# A nanobody against a bacterial nuclear transport factor 2 family protein

The surface covered by this nanobody joined two parts of its target, a bacterial protein of the nuclear transport factor 2 family. One was the amino terminus and the helix after it, bearing both hydrophobic and acidic side chains. The other was a stretch of strand and loop late in the chain.

Target sequence: MNHFIQLLEEELLSADVRQSREKMDQFLSADFFEFGSSGKTYDKKSVLENLRQLELKNSQIADFTIVVEEESLVICSYRLLLNSFPHSFRSSVWCNNNDEWQMRFHQASKID

Starting nanobody: EVQLVESGGGLVQAGGSLRLSCVASGISISLENMAWYRQPPGNERDWVATIVFSRTQYADSVKGRFTVSRDNAKNTLYLQMNSLEPEDTATYYCWDFNRSIWGQGTLVTVSS

All structures and binding effects described here were computed, not measured. Residues are numbered sequentially along each chain, not by an antibody scheme.

Initially, the binder's CDR2 lay along the target helix, and CDR3 met target F4 and the stretch from N96 to W101. Each variant was built on and compared with the best design so far, called the reference. All substitutions were in the binder.

## S54K, F97I and N98S

In CDR2, S54 grazed target E11. In CDR3, F97 rested on target F4 and made a backbone hydrogen bond to W101, while N98 bonded to target N96 and D99 and lay against W101. Predicted binding was sharply reduced, and no reliable complex emerged. Removing the ring and shortening its neighbour may have loosened CDR3, though the lysine could also have contributed.

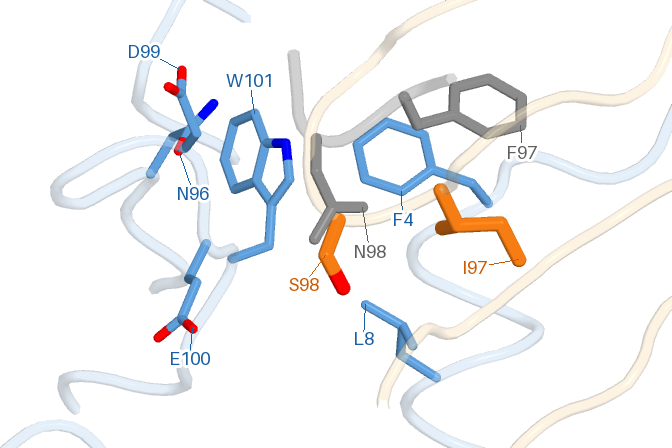
N98S and F97I near target F4, N96, D99 and W101, with old side chains gray, new ones orange and target residues blue. In every panel, a dashed line is a polar contact in that particular model; the description keeps to bonds found in a majority of the models.

## V52W and R55K

V52 sat against target L7 and L8, while R55 formed a salt bridge with E11 and a hydrogen bond to the E10 backbone. The pair greatly reduced predicted binding, leaving the pose uncertain. Tryptophan may have crowded the leucines, and lysine keeps arginine's charge without its broad hydrogen-bonding group.

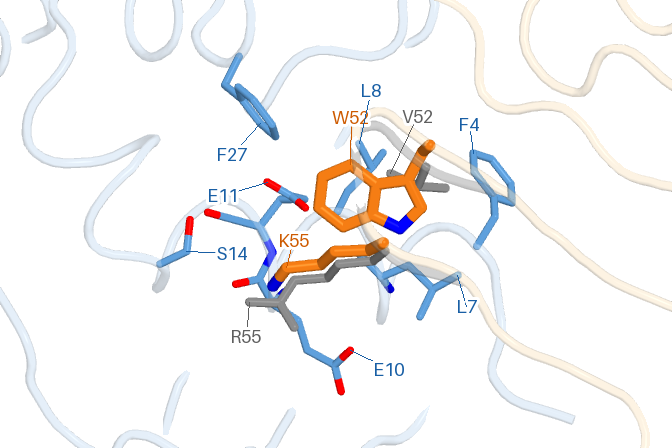
V52W and R55K overlaid on the reference pose, near target L7, L8, E10 and E11.

## L31Y, V52K and F53Y

L31 in CDR1 touched target Q26, V52 covered the two leucines, and F53 contacted target L8, E11 and F27. Predicted binding was again much reduced, without a dependable pose. Placing a charge against the leucines was one plausible cost.

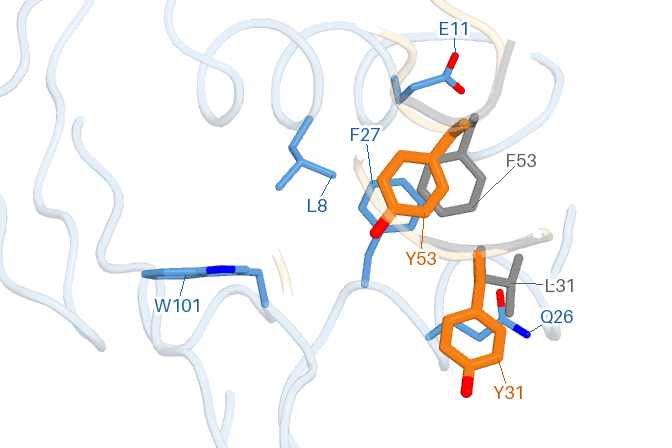
F53Y and L31Y overlaid on the reference pose, near target L8, Q26 and F27.

## F53I and R99H

These substitutions replaced the ring beside target L8, E11 and F27 and the CDR3 arginine paired with target D99. Predicted binding was reduced. I53 touched only E11, and H99 kept contact with D99 but formed no salt bridge. New backbone hydrogen bonds from binder S54 and R55 to E11 apparently did not offset the combined changes.

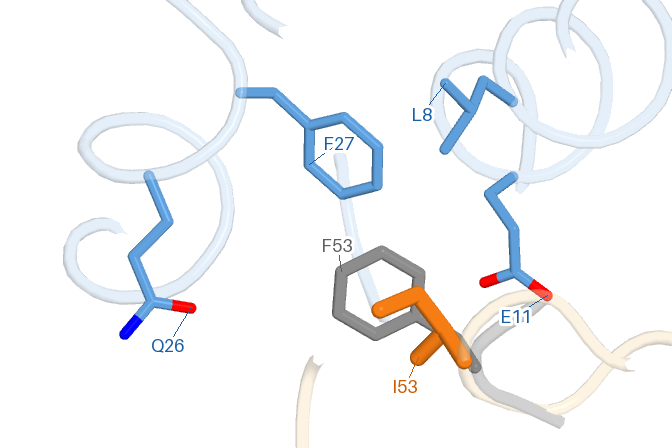
F53I beside target L8, E11 and F27.

## Q57D and F97Y

Q57 in CDR2 leaned on target N2, and F97 engaged target F4 and W101. Together, the substitutions improved predicted binding, and this variant became the reference.

D57 hydrogen-bonded to both the backbone and side chain of N2 and also touched L7. Y97 preserved the phenylalanine's contacts, while binder L31 lost target Q26 and F53 lost L8. A short carboxylate is a good acceptor for backbone NH groups near the start of a helix, which could explain the gain, although the tyrosine's share was not separated.

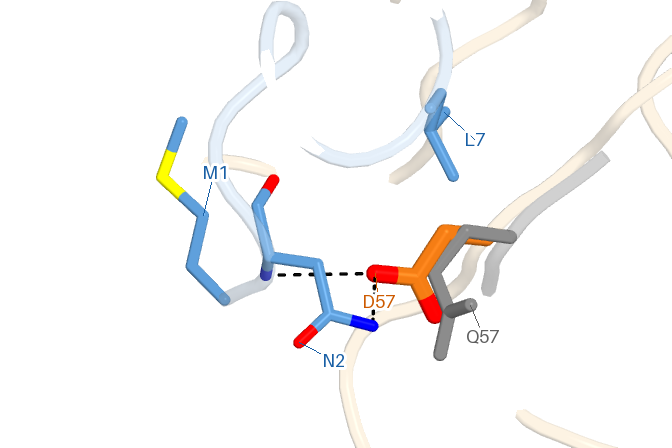
Q57D beside target M1, N2 and L7.

## T50I and Y97W

T50 in CDR2 lay against target L7, and Y97 against F4. Enlarging both strongly reduced predicted binding, and the nanobody could not be placed with confidence. These sites may have had little spare room.

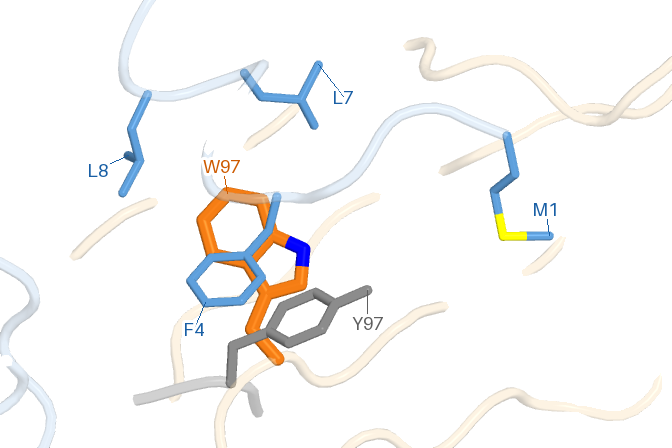
Y97W near target M1, F4 and L7.

## T50V, F53R and Y97L

T50 contacted target L7, F53 contacted E11 and F27, and Y97 contacted F4 and W101. A large reduction in predicted binding followed.

V50 scarcely reached L7, R53 kept the old ring's partners, and L97 touched F4 but lost the backbone bond to W101. Binder S54 gained a bond to E11, while N33 lost target F4 and N98 lost its bond to D99. Leucine may have seated CDR3 less well than an aromatic ring.

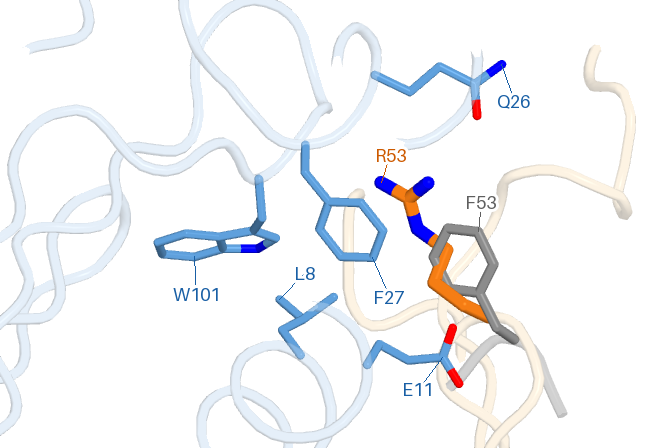
F53R near target E11 and F27.

## N33F and R99K

N33 in CDR1 touched target F4, and R99 formed the salt bridge to target D99. Predicted binding was heavily reduced, with no well-defined complex. A ring at position 33 may have been too bulky, or lysine a poor substitute for arginine.

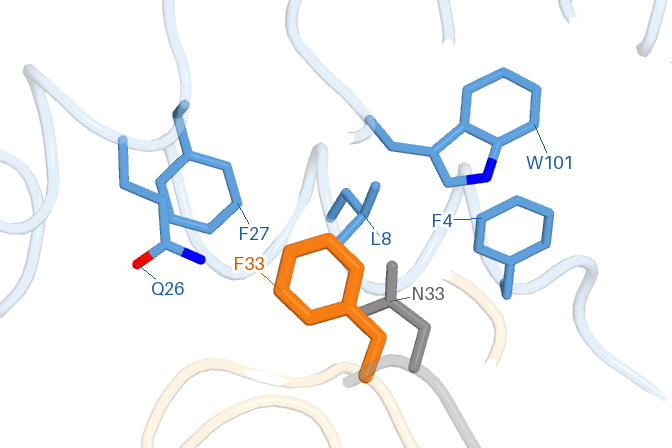
N33F near target F4, L8 and W101.

## R55H, Y97L and R99K

R55 engaged target E10 and E11, Y97 engaged F4 and W101, and R99 paired with target D99. This combination left predicted binding greatly reduced and the pose unresolved. Histidine, shorter and usually neutral, probably could not reproduce the salt bridge to E11, and CDR3 was altered twice as well.

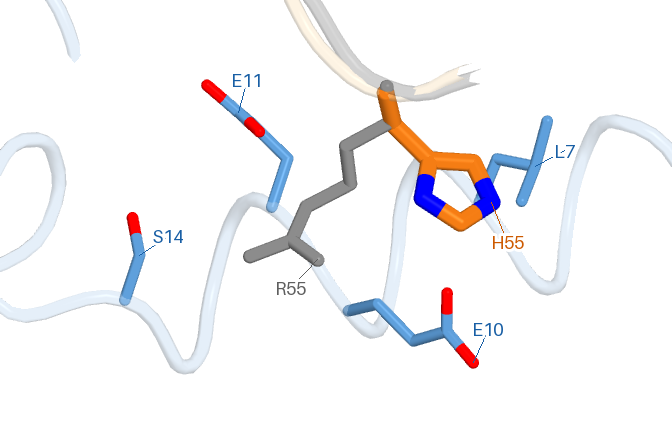
R55H overlaid on the reference pose, near target E10 and E11.

## F53W and Y97L

F53 lay beside target E11 and F27, and Y97 on F4. Predicted binding was markedly reduced, and no convincing arrangement was found. This variant shared Y97L with two earlier ones, casting suspicion on the leucine without isolating it.

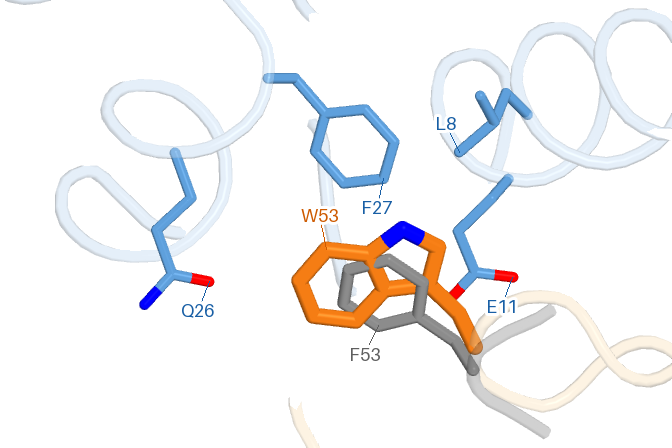
F53W overlaid on the reference pose, near target E11 and F27.

## Y97R and S100F

Y97 contacted target F4 and W101, whereas S100 in CDR3 had no consistent partner. The substitutions reduced predicted binding severely and gave no trustworthy pose. A charged, flexible arginine was probably a poor match for target F4.

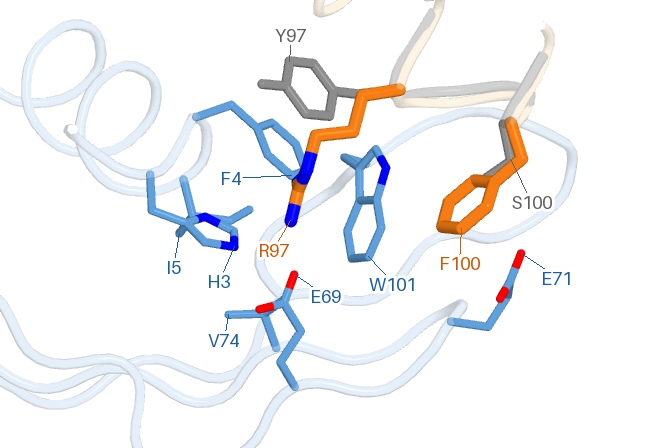
Y97R and S100F overlaid on the reference pose, near target F4, E71 and W101.

## N33Y and N98R

N33 touched target F4, while binder N98 hydrogen-bonded to target N96 and the D99 backbone. Predicted binding was far lower, with the binder's position in doubt. Both replacements were larger and may have disturbed the close approach to the target.

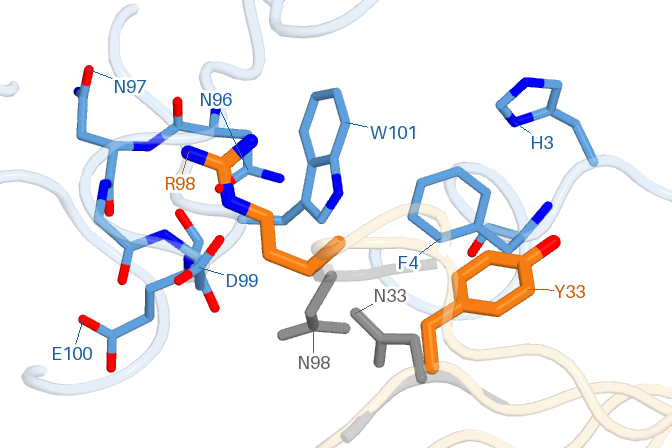
N98R and N33Y overlaid on the reference pose, near target F4, N96 and D99.

## S30D, F53G and S100K

Neither S30 in CDR1 nor S100 had a steady partner, while F53 contacted target E11 and F27. Predicted binding was improved, and all three substitutions passed into the reference.

K100 lay along target E71 and hydrogen-bonded to its backbone. D30 made no lasting contact, and G53 only brushed E11. Binder N33 lost its hold on F4, and N98 its bond to target D99. The lysine's reach to an acidic loop offered a likely explanation, though glycine may also have eased the CDR2 turn. The ring at 53 was dispensable in this combination.

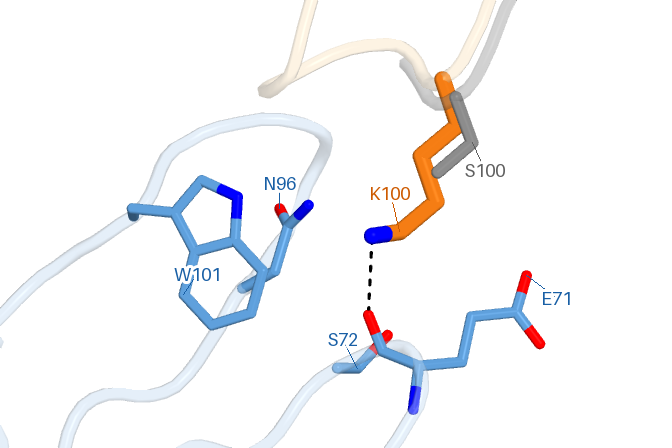
S100K beside target E71, S72 and N96.

## D57N and N98K

D57 made two hydrogen bonds to target N2, and binder N98 made a backbone bond to target N96. Predicted binding was substantially reduced, and no pose was secure. Asparagine swaps one accepting oxygen for a donor group and removes the charge, which may have weakened the hold on N2.

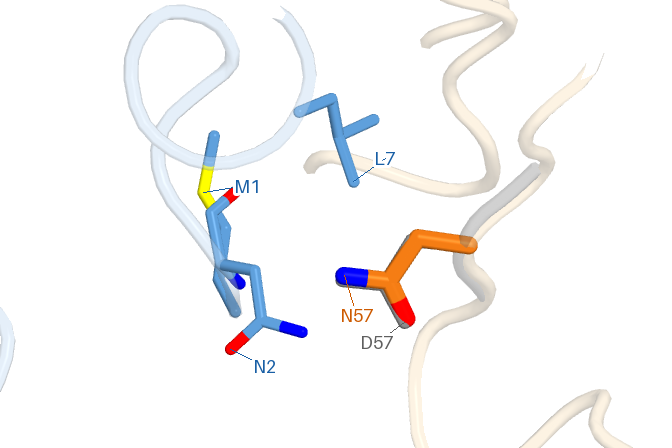
D57N overlaid on the reference pose, near target M1 and N2.

## T50N and V52I

T50 and V52 together covered target L7, with V52 also reaching L8. Although modest, the changes greatly reduced predicted binding and yielded no clear complex. The fit over the leucines may have been too exact for a polar amide or one extra carbon.

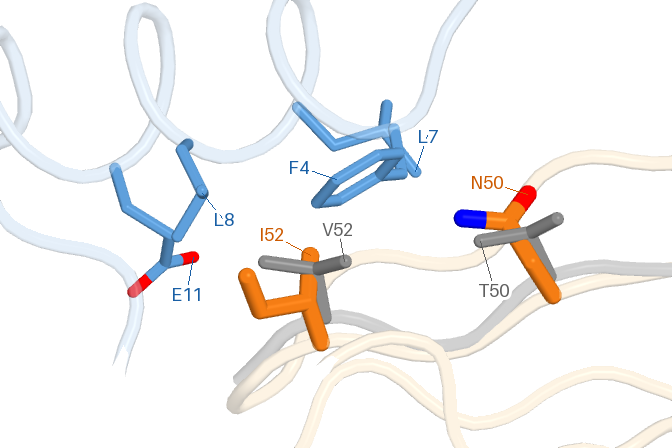
V52I and T50N overlaid on the reference pose, near target L7 and L8.

## S54Y and D57N

S54 lightly touched target E11, and D57 was bonded to N2. Predicted binding was steeply reduced, again without a reliable pose. A second loss involving D57N was consistent with a preference for the carboxylate, but the bulky tyrosine could equally have been responsible.

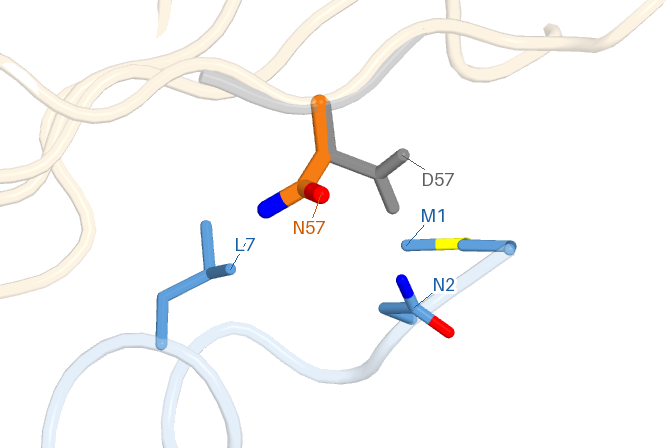
D57N overlaid on the reference pose, near target N2 and L7.

## I29G and N33A

In CDR1, I29 had no regular target contact, and N33 only skimmed target F4, L8 and W101. Trimming both improved predicted binding, giving a new reference.

Neither new residue touched the target consistently. Elsewhere, binder S54 gained two hydrogen bonds to E11 and N98 met target E100, while D57 lost its bond to the N2 side chain and R99 lost its salt bridge. The gain was probably indirect, with smaller side chains perhaps letting the other loops settle.

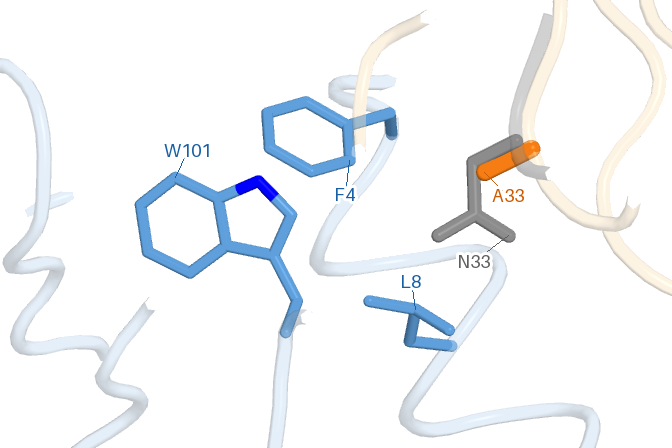
N33A near target F4, L8 and W101.

## V52S and Y97Q

V52 covered target L7 and L8, and Y97 engaged F4 and W101. With both replaced, predicted binding was drastically reduced and the pose indeterminate. The polar replacements probably left the helix's hydrophobic face poorly covered.

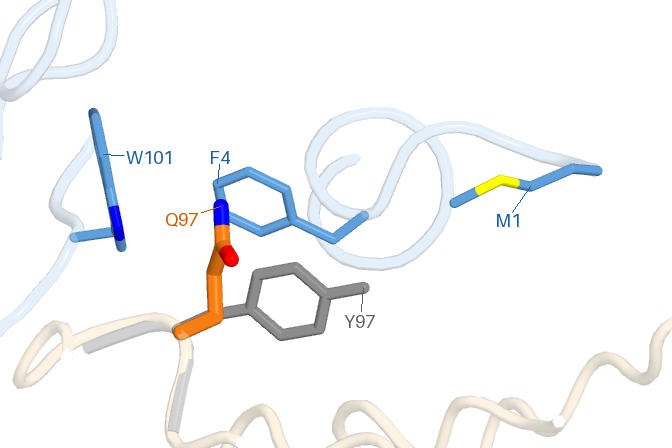
Y97Q overlaid on the reference pose, near target F4 and W101.

## A33M and K100D

A33 had no steady contact, while K100 by now hydrogen-bonded to target S72 and the E71 backbone and touched N96. Predicted binding was reduced by a wide margin, with no credible pose. Aspartate may have been too short for these bonds and repelled by E71, while methionine returned bulk to position 33.

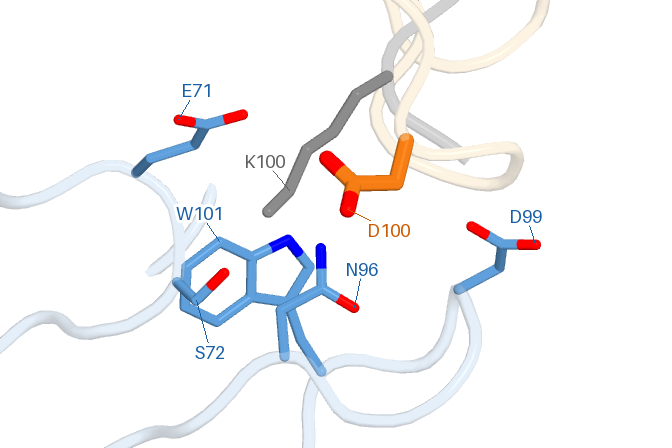
K100D overlaid on the reference pose, near target E71, S72 and N96.

## The final design

The best design carried I29G, S30D, N33A, F53G, Q57D, F97Y and S100K. Its predicted binding was greatly improved over the start, and its interface was modelled with confidence.

Final nanobody: EVQLVESGGGLVQAGGSLRLSCVASGISGDLEAMAWYRQPPGNERDWVATIVGSRTDYADSVKGRFTVSRDNAKNTLYLQMNSLEPEDTATYYCWDYNRKIWGQGTLVTVSS

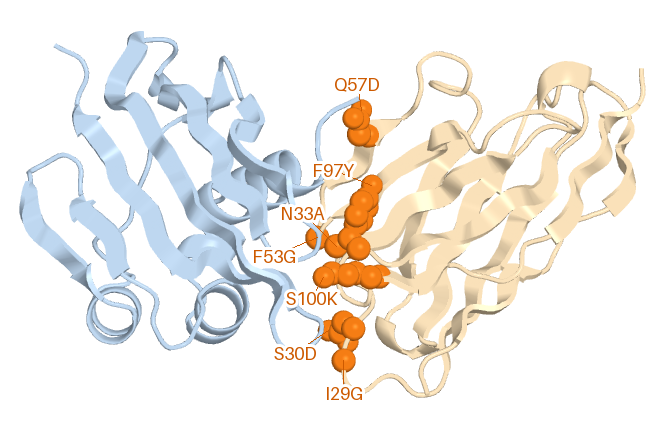
The final complex, with target pale blue, binder pale orange and side chains that differ from the start as orange spheres.

## What the target wants from a binder

Every variant combined substitutions, so preferences at single positions remain inferences. Along the helix, the predictions favored compact T50 and V52 over target L7 and L8, with S54 and R55 supplying hydrogen bonds and a salt bridge at E10 and E11. At the amino terminus, framework W47 covered target M1, and aspartate at 57 suited the N2 backbone.

In CDR3, they favored tyrosine at 97, as in the final design, or the original phenylalanine, to cover target F4 and bond to W101 through the backbone. Binder N98 bonded to target N96 and W101, R99 lay against target D99, and a long, positive lysine at 100 reached target E71 and S72. Small residues at 29, 33 and 53 accompanied predicted gains despite making little contact.

The changes to avoid were those that accompanied predicted losses: bulk at 33 or 54, altered size or polarity at 50 and 52, and non-aromatic residues or tryptophan at 97. The same held for replacing R55, D57, N98 or R99, even conservatively, and for an acid at 100.